An aspartate at the end of a helix gave this site its character: a negative charge beside a broad patch of hydrophobic side chains. It belonged to the target, a bacterial toxin of the RelE/ParE family from a type II toxin-antitoxin system, and the binder was a nanobody. All structures and binding outcomes described here were computed, not measured.

Target sequence: MAQVRLSARAFADLERIFEFIADRDPARALQTVQRIREAVMILERHPLIGRPVEEGRRELVMAHGRGTYVALYRWFPAEEGVLVLAVRHGCEAGHED

Starting nanobody: EVQLVESGGGLVQAGGSLRLSCAASGFTFSDYRMYWYRQAPGKQRVVVASIRGDGVSGYSNSVKGRFTISRDNAKNTVYLQMNSLKPEDTAVYYCARPELKALNVEAHWGQGTQVTVSS

Folding the sequences together gives this model.
């Protein structure tokens, strides 16, 4: 199994997501972070499940309720490690037409 | 060491009011969002309200308009003013500081204070 770690940026992104939701719906904030964590932990067993993007990185798309979240990560096969580089809300992908 | 101590619970008639307090120590209180949770008999702990260090507050739908969360950063204390109490509000009330640690969400909990609302 791969060891999954978060970068400082990814951890800061999770804090920002938590705080943004908690200002309006404090129960949903906790549930959302828990669901992101559960989805990211899938990478321990399935590090290649995310879609490839540029520079050897991958994106894991995570649905939760009406929201979508995206984790940008890199797989390091030699170390059996996954580094989550960033986490974002996914609604911007639908806006770019 | 993080410590959270709730007080102010008791028995009250429906329609009455109570004010809960939570004394915090062992951390820079003003830097942290604080939560009140409650747990009714046989049920899960659920969120009641939250308050950011600067006072921005949020509420669950079941308590909006009846409960007010507040904080006094000089006294390291968070409060829950509960008005128009209903028997459904009967629960153990917990003060909490949720904290993200790596891939986990953890909370520092108090011991809880019992609120009982009679009809």
């Amino acid at each position: 199994m791969a060891q999954v770690r978060l970068s400082a940026r990814a951890f800061a992104d999770l804090e920002r997501i938590f705080e943004f939701i908690a200002d309006r719906d404090p129960a949903r904030a906790l549930q959302t972070v828990q669901r992101i964590r559960e989805a990211v932990m899938i990478l321990e067993r399935h590090p290649l499940i995310g879609r490839p993007v540029e520079e050897g990185r991958r994106e894991l798309v995570m649905a939760h309720g009406r929201g979508t979240y995206v984790a940008l990560y890199r797989w390091f096969p030699a170390e059996e490690g996954v580094l989550v580089l960033a986490v974002r809300h996914g609604c911007e992908a639908g806006h770019e037409d | 060491e993080v410590q959270l101590v709730e007080s102010g619970g008791g028995l009250v008639q429906a329609g009455g009011s109570l004010r809960l307090s939570c004394a915090a120590s062992g951390f820079t209180f003003s830097d942290y969002r604080m939560y009140w949770y409650r747990q009714a008999p046989g049920k899960q702990r659920v969120v009641v309200a939250s308050i950011r260090g600067d006072g921005v507050s949020g509420y669950s739908n079941s308590v909006k308009g009846r409960f007010t969360i507040s904080r006094d950063n000089a006294k390291n204390t968070v409060y829950l003013q509960m008005n128009s109490l209903k028997p459904e509000d009967t629960a153990v009330y917990y003060c909490a500081r949720p904290e993200l640690k790596a891939l986990n969400v953890e909370a520092h909990w108090g011991q809880g204070t019992q609120v009982t609302v009679s009809s």

In the starting model, that aspartate, Asp23, formed salt bridges with binder Arg33 in CDR1 and Arg52 in CDR2, while CDR3 laid Leu100, Leu103 and Val105 on the hydrophobic patch. Residues are numbered sequentially along each chain, not by an antibody scheme. Each step was built on and compared with the reference, the best design up to that point.

The first step was Y59I+A102V. Binder Tyr59 had only grazed target Pro26, and Ala102 had brushed target Leu6 and Phe11. The variant ranked worse and was dropped. It could not be placed reliably on the toxin, and such faint original contacts did not explain why.

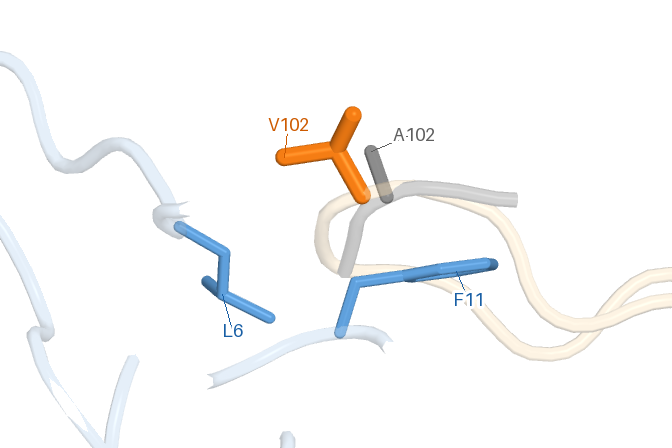
A102V near target Leu6 and Phe11, with the old side chain gray, the new one orange and target residues blue. Dashes in these pictures mark polar contacts in a single prediction; the discussion ignores those that don't recur across predictions.

R52Q+S57D replaced an arginine that paired with target Asp23 and a serine that lay lightly against the same residue. This design was expected to be a weaker binder, and its position was uncertain. Removing a positive charge while adding a negative one probably made CDR2 a poor partner for the aspartate.

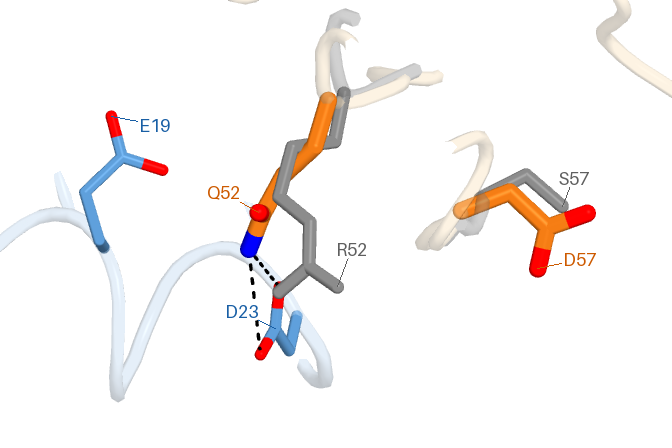
R52Q+S57D beside target Glu19 and Asp23.

Next came V56A+P98G+L100Y. Val56 had rested on target Asp23, Pro98 had skimmed target Phe18, and Leu100 had nestled among target Phe11, Glu15, Phe18 and Val33. The combination ranked worse, with no dependable binding geometry. Tyrosine may have fitted the leucine's space badly, or glycine may have loosened the loop.

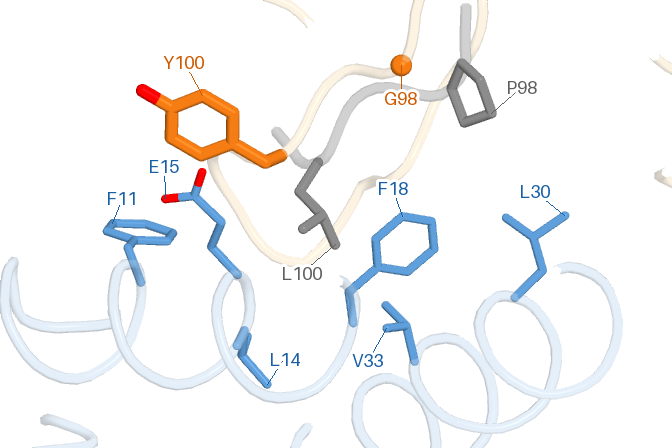
L100Y+P98G with target Phe11, Glu15, Phe18 and Val33.

In R33V+S57K+K101I, the arginine being replaced had formed salt bridges with target Glu19 and Asp23, hydrogen-bonded to the backbone of Glu19 and Ala22, and leaned on Ala22. Ser57 and Lys101 had just reached target Asp23 and Phe11, respectively. A weaker binder was predicted, without a clear placement. Valine can supply none of those polar side-chain interactions, a likely cost.

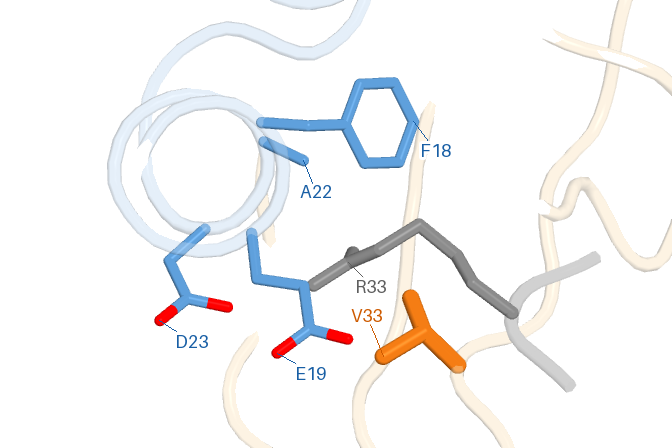
R33V facing target Glu19, Ala22 and Asp23.

R33V+S50V combined the same arginine replacement with a change at Ser50, which had hydrogen-bonded to the backbone of target Ala22 and sat against Pro26. It ranked worse, and the modelled complex was unreliable. Both original side chains had held the backbone at the helix end, so two valines plausibly left it short of polar partners.

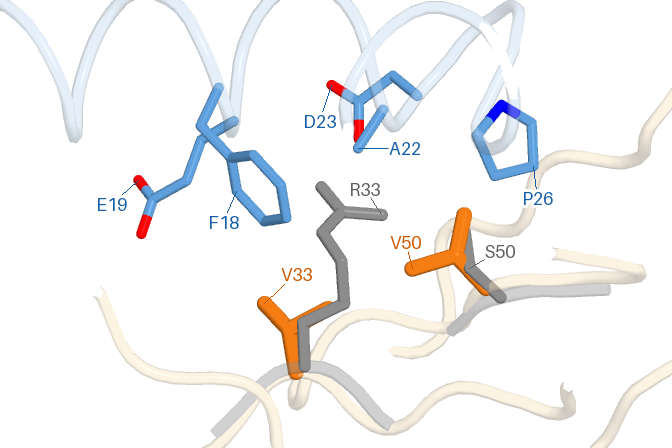
R33V+S50V around target Glu19, Ala22, Asp23 and Pro26.

Y35M+R52Y+K101I followed. Tyr35 had covered target Phe18, Pro26 and Leu30 and hydrogen-bonded to the Pro26 backbone, Arg52 had bridged to target Asp23, and Lys101 had grazed target Phe11. The result was expected to bind more weakly and had no trustworthy orientation. Giving up a salt bridge and a well-seated ring together may have been responsible.

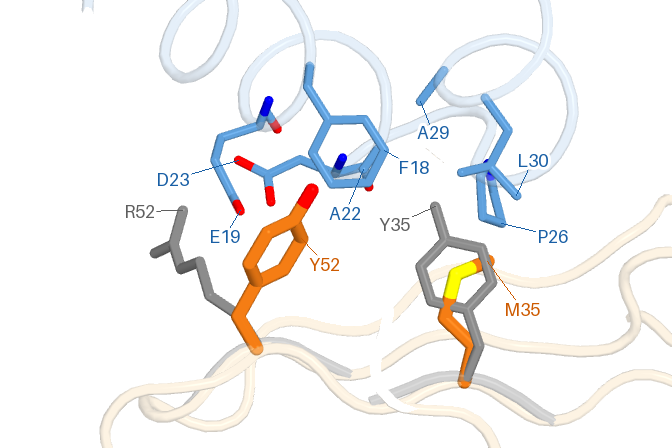
R52Y+Y35M laid onto the reference's pose, with target Phe18, Asp23, Pro26 and Leu30.

With S50R+N104D, charges replaced the serine at target Ala22 and Pro26 and an asparagine in slight contact with target Arg37. The pair ranked worse. An aspartate could in principle pair with that arginine, but no convincing structure emerged to show it. The long side chain at binder position 50 may have lacked room.

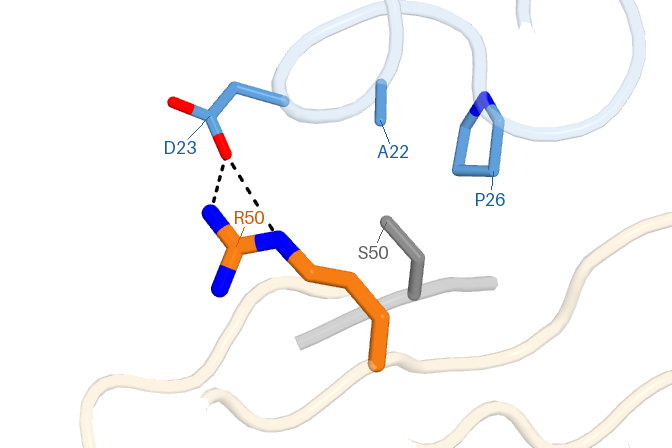
S50R next to target Ala22, Asp23 and Pro26.

R33Y+Y35I+A102F changed the arginine that held target Glu19, Ala22 and Asp23, the tyrosine over target Phe18, Pro26 and Leu30, and the alanine near target Leu6 and Phe11. The prediction was a weaker binder with unresolved contacts. Losing two well-connected CDR1 side chains could account for that, so the phenylalanine could not be judged separately.

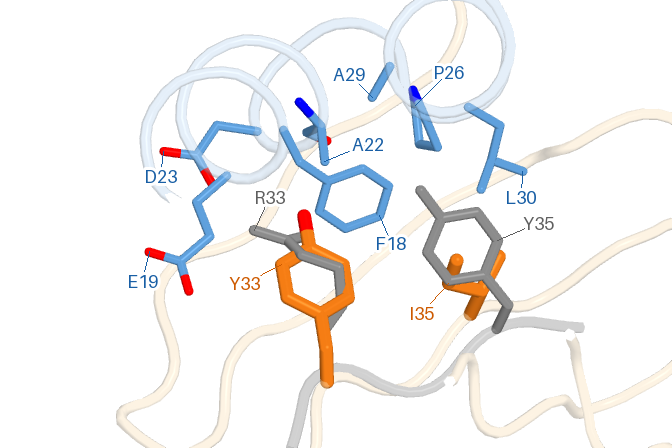
R33Y+Y35I with target Phe18, Glu19, Asp23, Pro26 and Leu30.

The ninth step, S50Y+V56N+L100V, involved the serine bonded to target Ala22, the valine on target Asp23 and the leucine amid target Phe11, Glu15, Phe18 and Val33. It ranked worse and found no well-defined seat. Tyrosine may have crowded position 50, while the shorter valine may have underfilled the leucine's place.

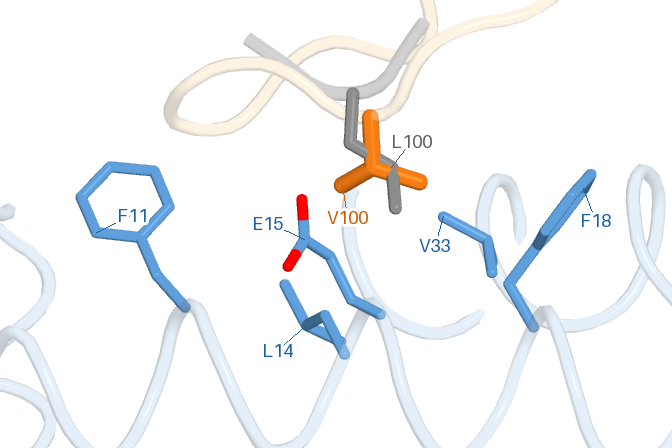
L100V among target Phe11, Leu14, Glu15, Phe18 and Val33.

S50V+Y59L+V105T revisited that serine, along with the tyrosine skirting target Pro26 and the valine lying against target Leu30 and Val33. Binding was expected to weaken, and the arrangement was again in doubt. Every variant lacking Ser50 had fallen behind, suggesting that its small size and hydroxyl mattered, although it was never changed alone.

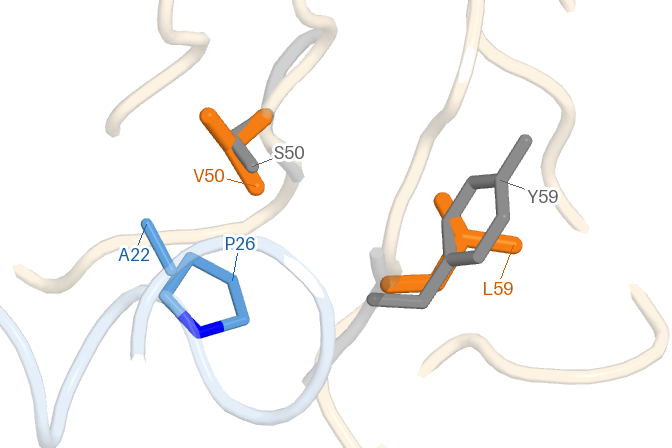
S50V+Y59L laid onto the reference's pose, beside target Ala22 and Pro26.

S57R+L103Y+V105Y enlarged the serine near target Asp23, the leucine that contacted target Leu6, Arg37, Val40 and Met41, and the valine on target Leu30 and Val33. This step ranked worse, leaving no credible contacts to inspect. Two tyrosines so close together may have been hard to accommodate on the hydrophobic patch.

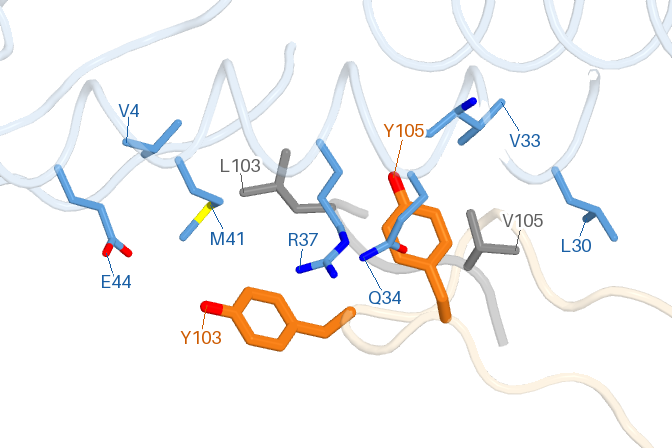
L103Y+V105Y laid onto the reference's pose, with target Leu30, Val33, Arg37 and Met41.

S57Y+L100Y+L103I altered the same serine and both CDR3 leucines, one by target Phe18 and the other by target Val40 and Met41. It was predicted to be a weaker binder and could not be positioned with certainty, so the starting design remained the reference. Both variants carrying Tyr100 had lost ground, hinting at a shape mismatch, though neither isolated it.

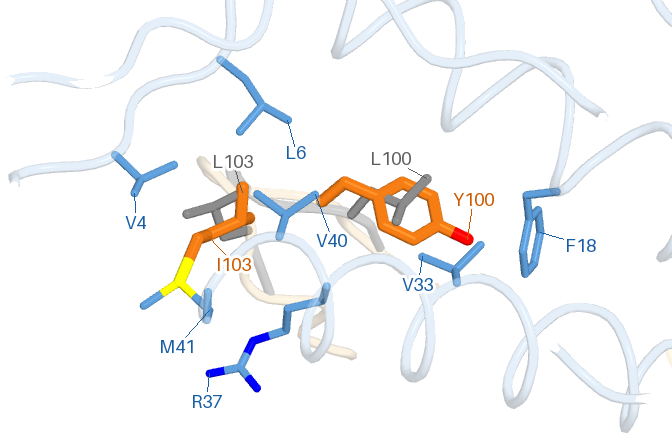
L103I+L100Y with target Leu6, Phe18, Val33, Val40 and Met41.

P98L+E99I+V105L stayed within CDR3. Pro98 had skimmed target Phe18, Glu99 had made no lasting contact, and Val105 had lain against target Leu30 and Val33. The design ranked far better and became the reference. Yet Leu98 and Leu105 only brushed target Leu30, and Ile99 had no steady partner. Elsewhere, binder Val47 gained a contact with target Leu30 as binder Tyr37 lost its own, and binder Tyr59 formed a backbone-to-backbone hydrogen bond with target Arg24. The new side chains' contacts did not explain so large a gain. Replacing a rigid proline and a charged glutamate may have reshaped the loop and let the nanobody settle differently, but no single replacement could be credited.

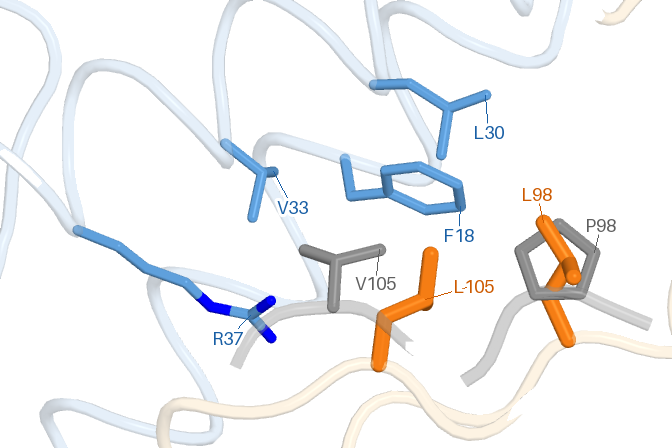
V105L+P98L near target Phe18, Leu30, Val33 and Arg37.

On this new reference, A102W+L105V replaced an alanine that only just met target Leu6, Phe11 and Leu14, and returned the leucine by target Leu30 to valine. The variant was expected to be a stronger binder, and both replacements were carried forward. Trp102 spread across target Leu6, Arg37, Val40 and Met41, and both it and binder Lys101 made backbone hydrogen bonds to that arginine. Binder Leu103 lost its contact with target Leu6, while Val105 lightly touched target Leu30 and Arg37. The broad indole ring appeared to take over the surface that Leu103 had first occupied, whose aliphatic side chains and arginine stem suit a large, flat group. That made tryptophan the likelier contributor, though the reversion may also have helped.

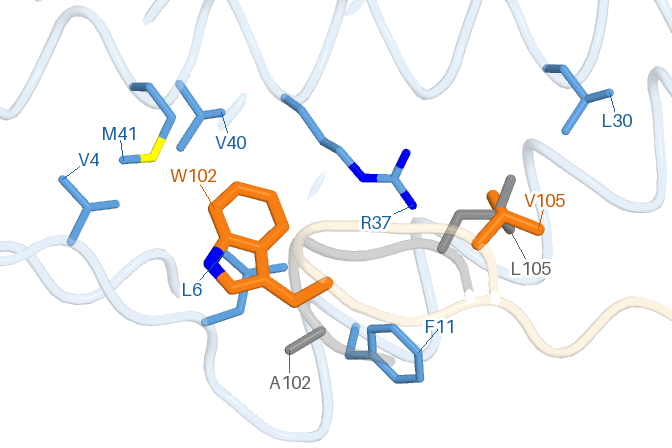
A102W+L105V with target Leu6, Leu30, Arg37, Val40 and Met41.

G58S+L100R+W102S came next. Gly58 had run loosely along target Ala22 to Pro26, Leu100 now sat on target Leu14, Glu15 and Phe18, and Trp102 had the contacts just described. The step ranked far worse, gave no reliable complex and was discarded. Stripping away the indole while putting a charge against a largely hydrophobic surface probably undermined CDR3's hold.

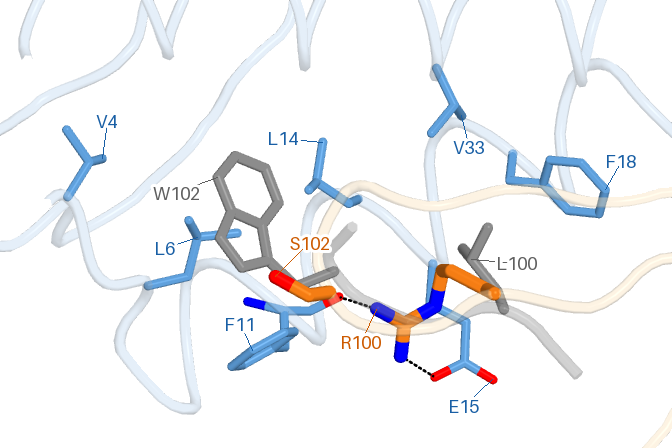
L100R+W102S with target Leu6, Phe11, Leu14, Glu15 and Phe18.

R33M+V56T+L100F exchanged the arginine bridging target Glu19 and Asp23, the valine against that aspartate, and the leucine on target Leu14, Glu15 and Phe18. A far weaker binder was predicted, with no secure placement, and the reference stood. Methionine has much of arginine's length but neither its charge nor its hydrogen-bond donors, a plausible cause, although the other replacements may have added to the loss.

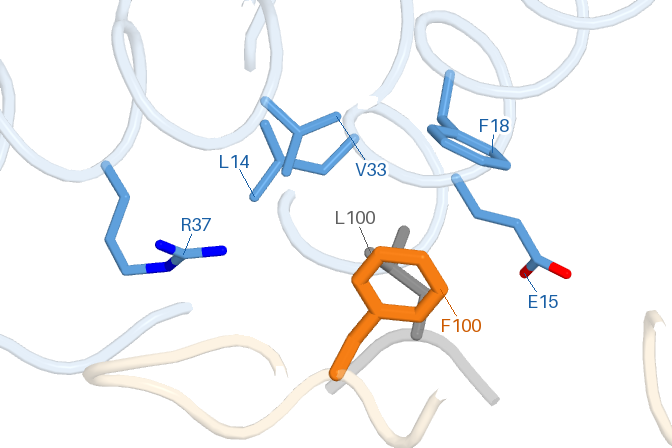
L100F beside target Leu14, Glu15, Phe18 and Val33.

The best design overall came from the fourteenth step and differed from the start by P98L+E99I+A102W. It ranked far better than the starting nanobody, and its interface was predicted with confidence.

Final nanobody: EVQLVESGGGLVQAGGSLRLSCAASGFTFSDYRMYWYRQAPGKQRVVVASIRGDGVSGYSNSVKGRFTISRDNAKNTVYLQMNSLKPEDTAVYYCARLILKWLNVEAHWGQGTQVTVSS

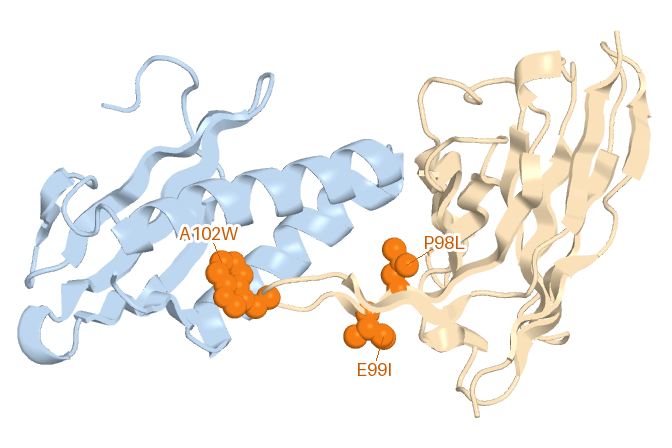
The final complex, with the target pale blue, the binder pale orange and side chains that differ from the start as orange spheres.

For this target, the predictions favored a binder that held both the acidic helix end and the hydrophobic patch. At the helix end, that meant arginines at binder positions 33 and 52 for target Glu19 and Asp23, a small hydrogen-bonding serine at 50, and Val56 against the aspartate. Binder Tyr35 and Val47 supplied aromatic and aliphatic cover around target Pro26. On the patch, the preferred design had a leucine at 100 against target Leu14 and Phe18 and a tryptophan at 102 over target Leu6, Val40 and Met41, with backbone hydrogen bonds from binder positions 101, 102 and 104 to target Arg37. Hydrophobic residues at 98 and 99 accompanied the largest gain despite making little contact.

Because replacements always came in groups, the warnings remain inferences. The predictions argued against removing positive charge opposite target Asp23, enlarging binder Ser50, giving up binder Tyr35 or Leu100, and putting polar or charged side chains where CDR3 met the hydrophobic patch.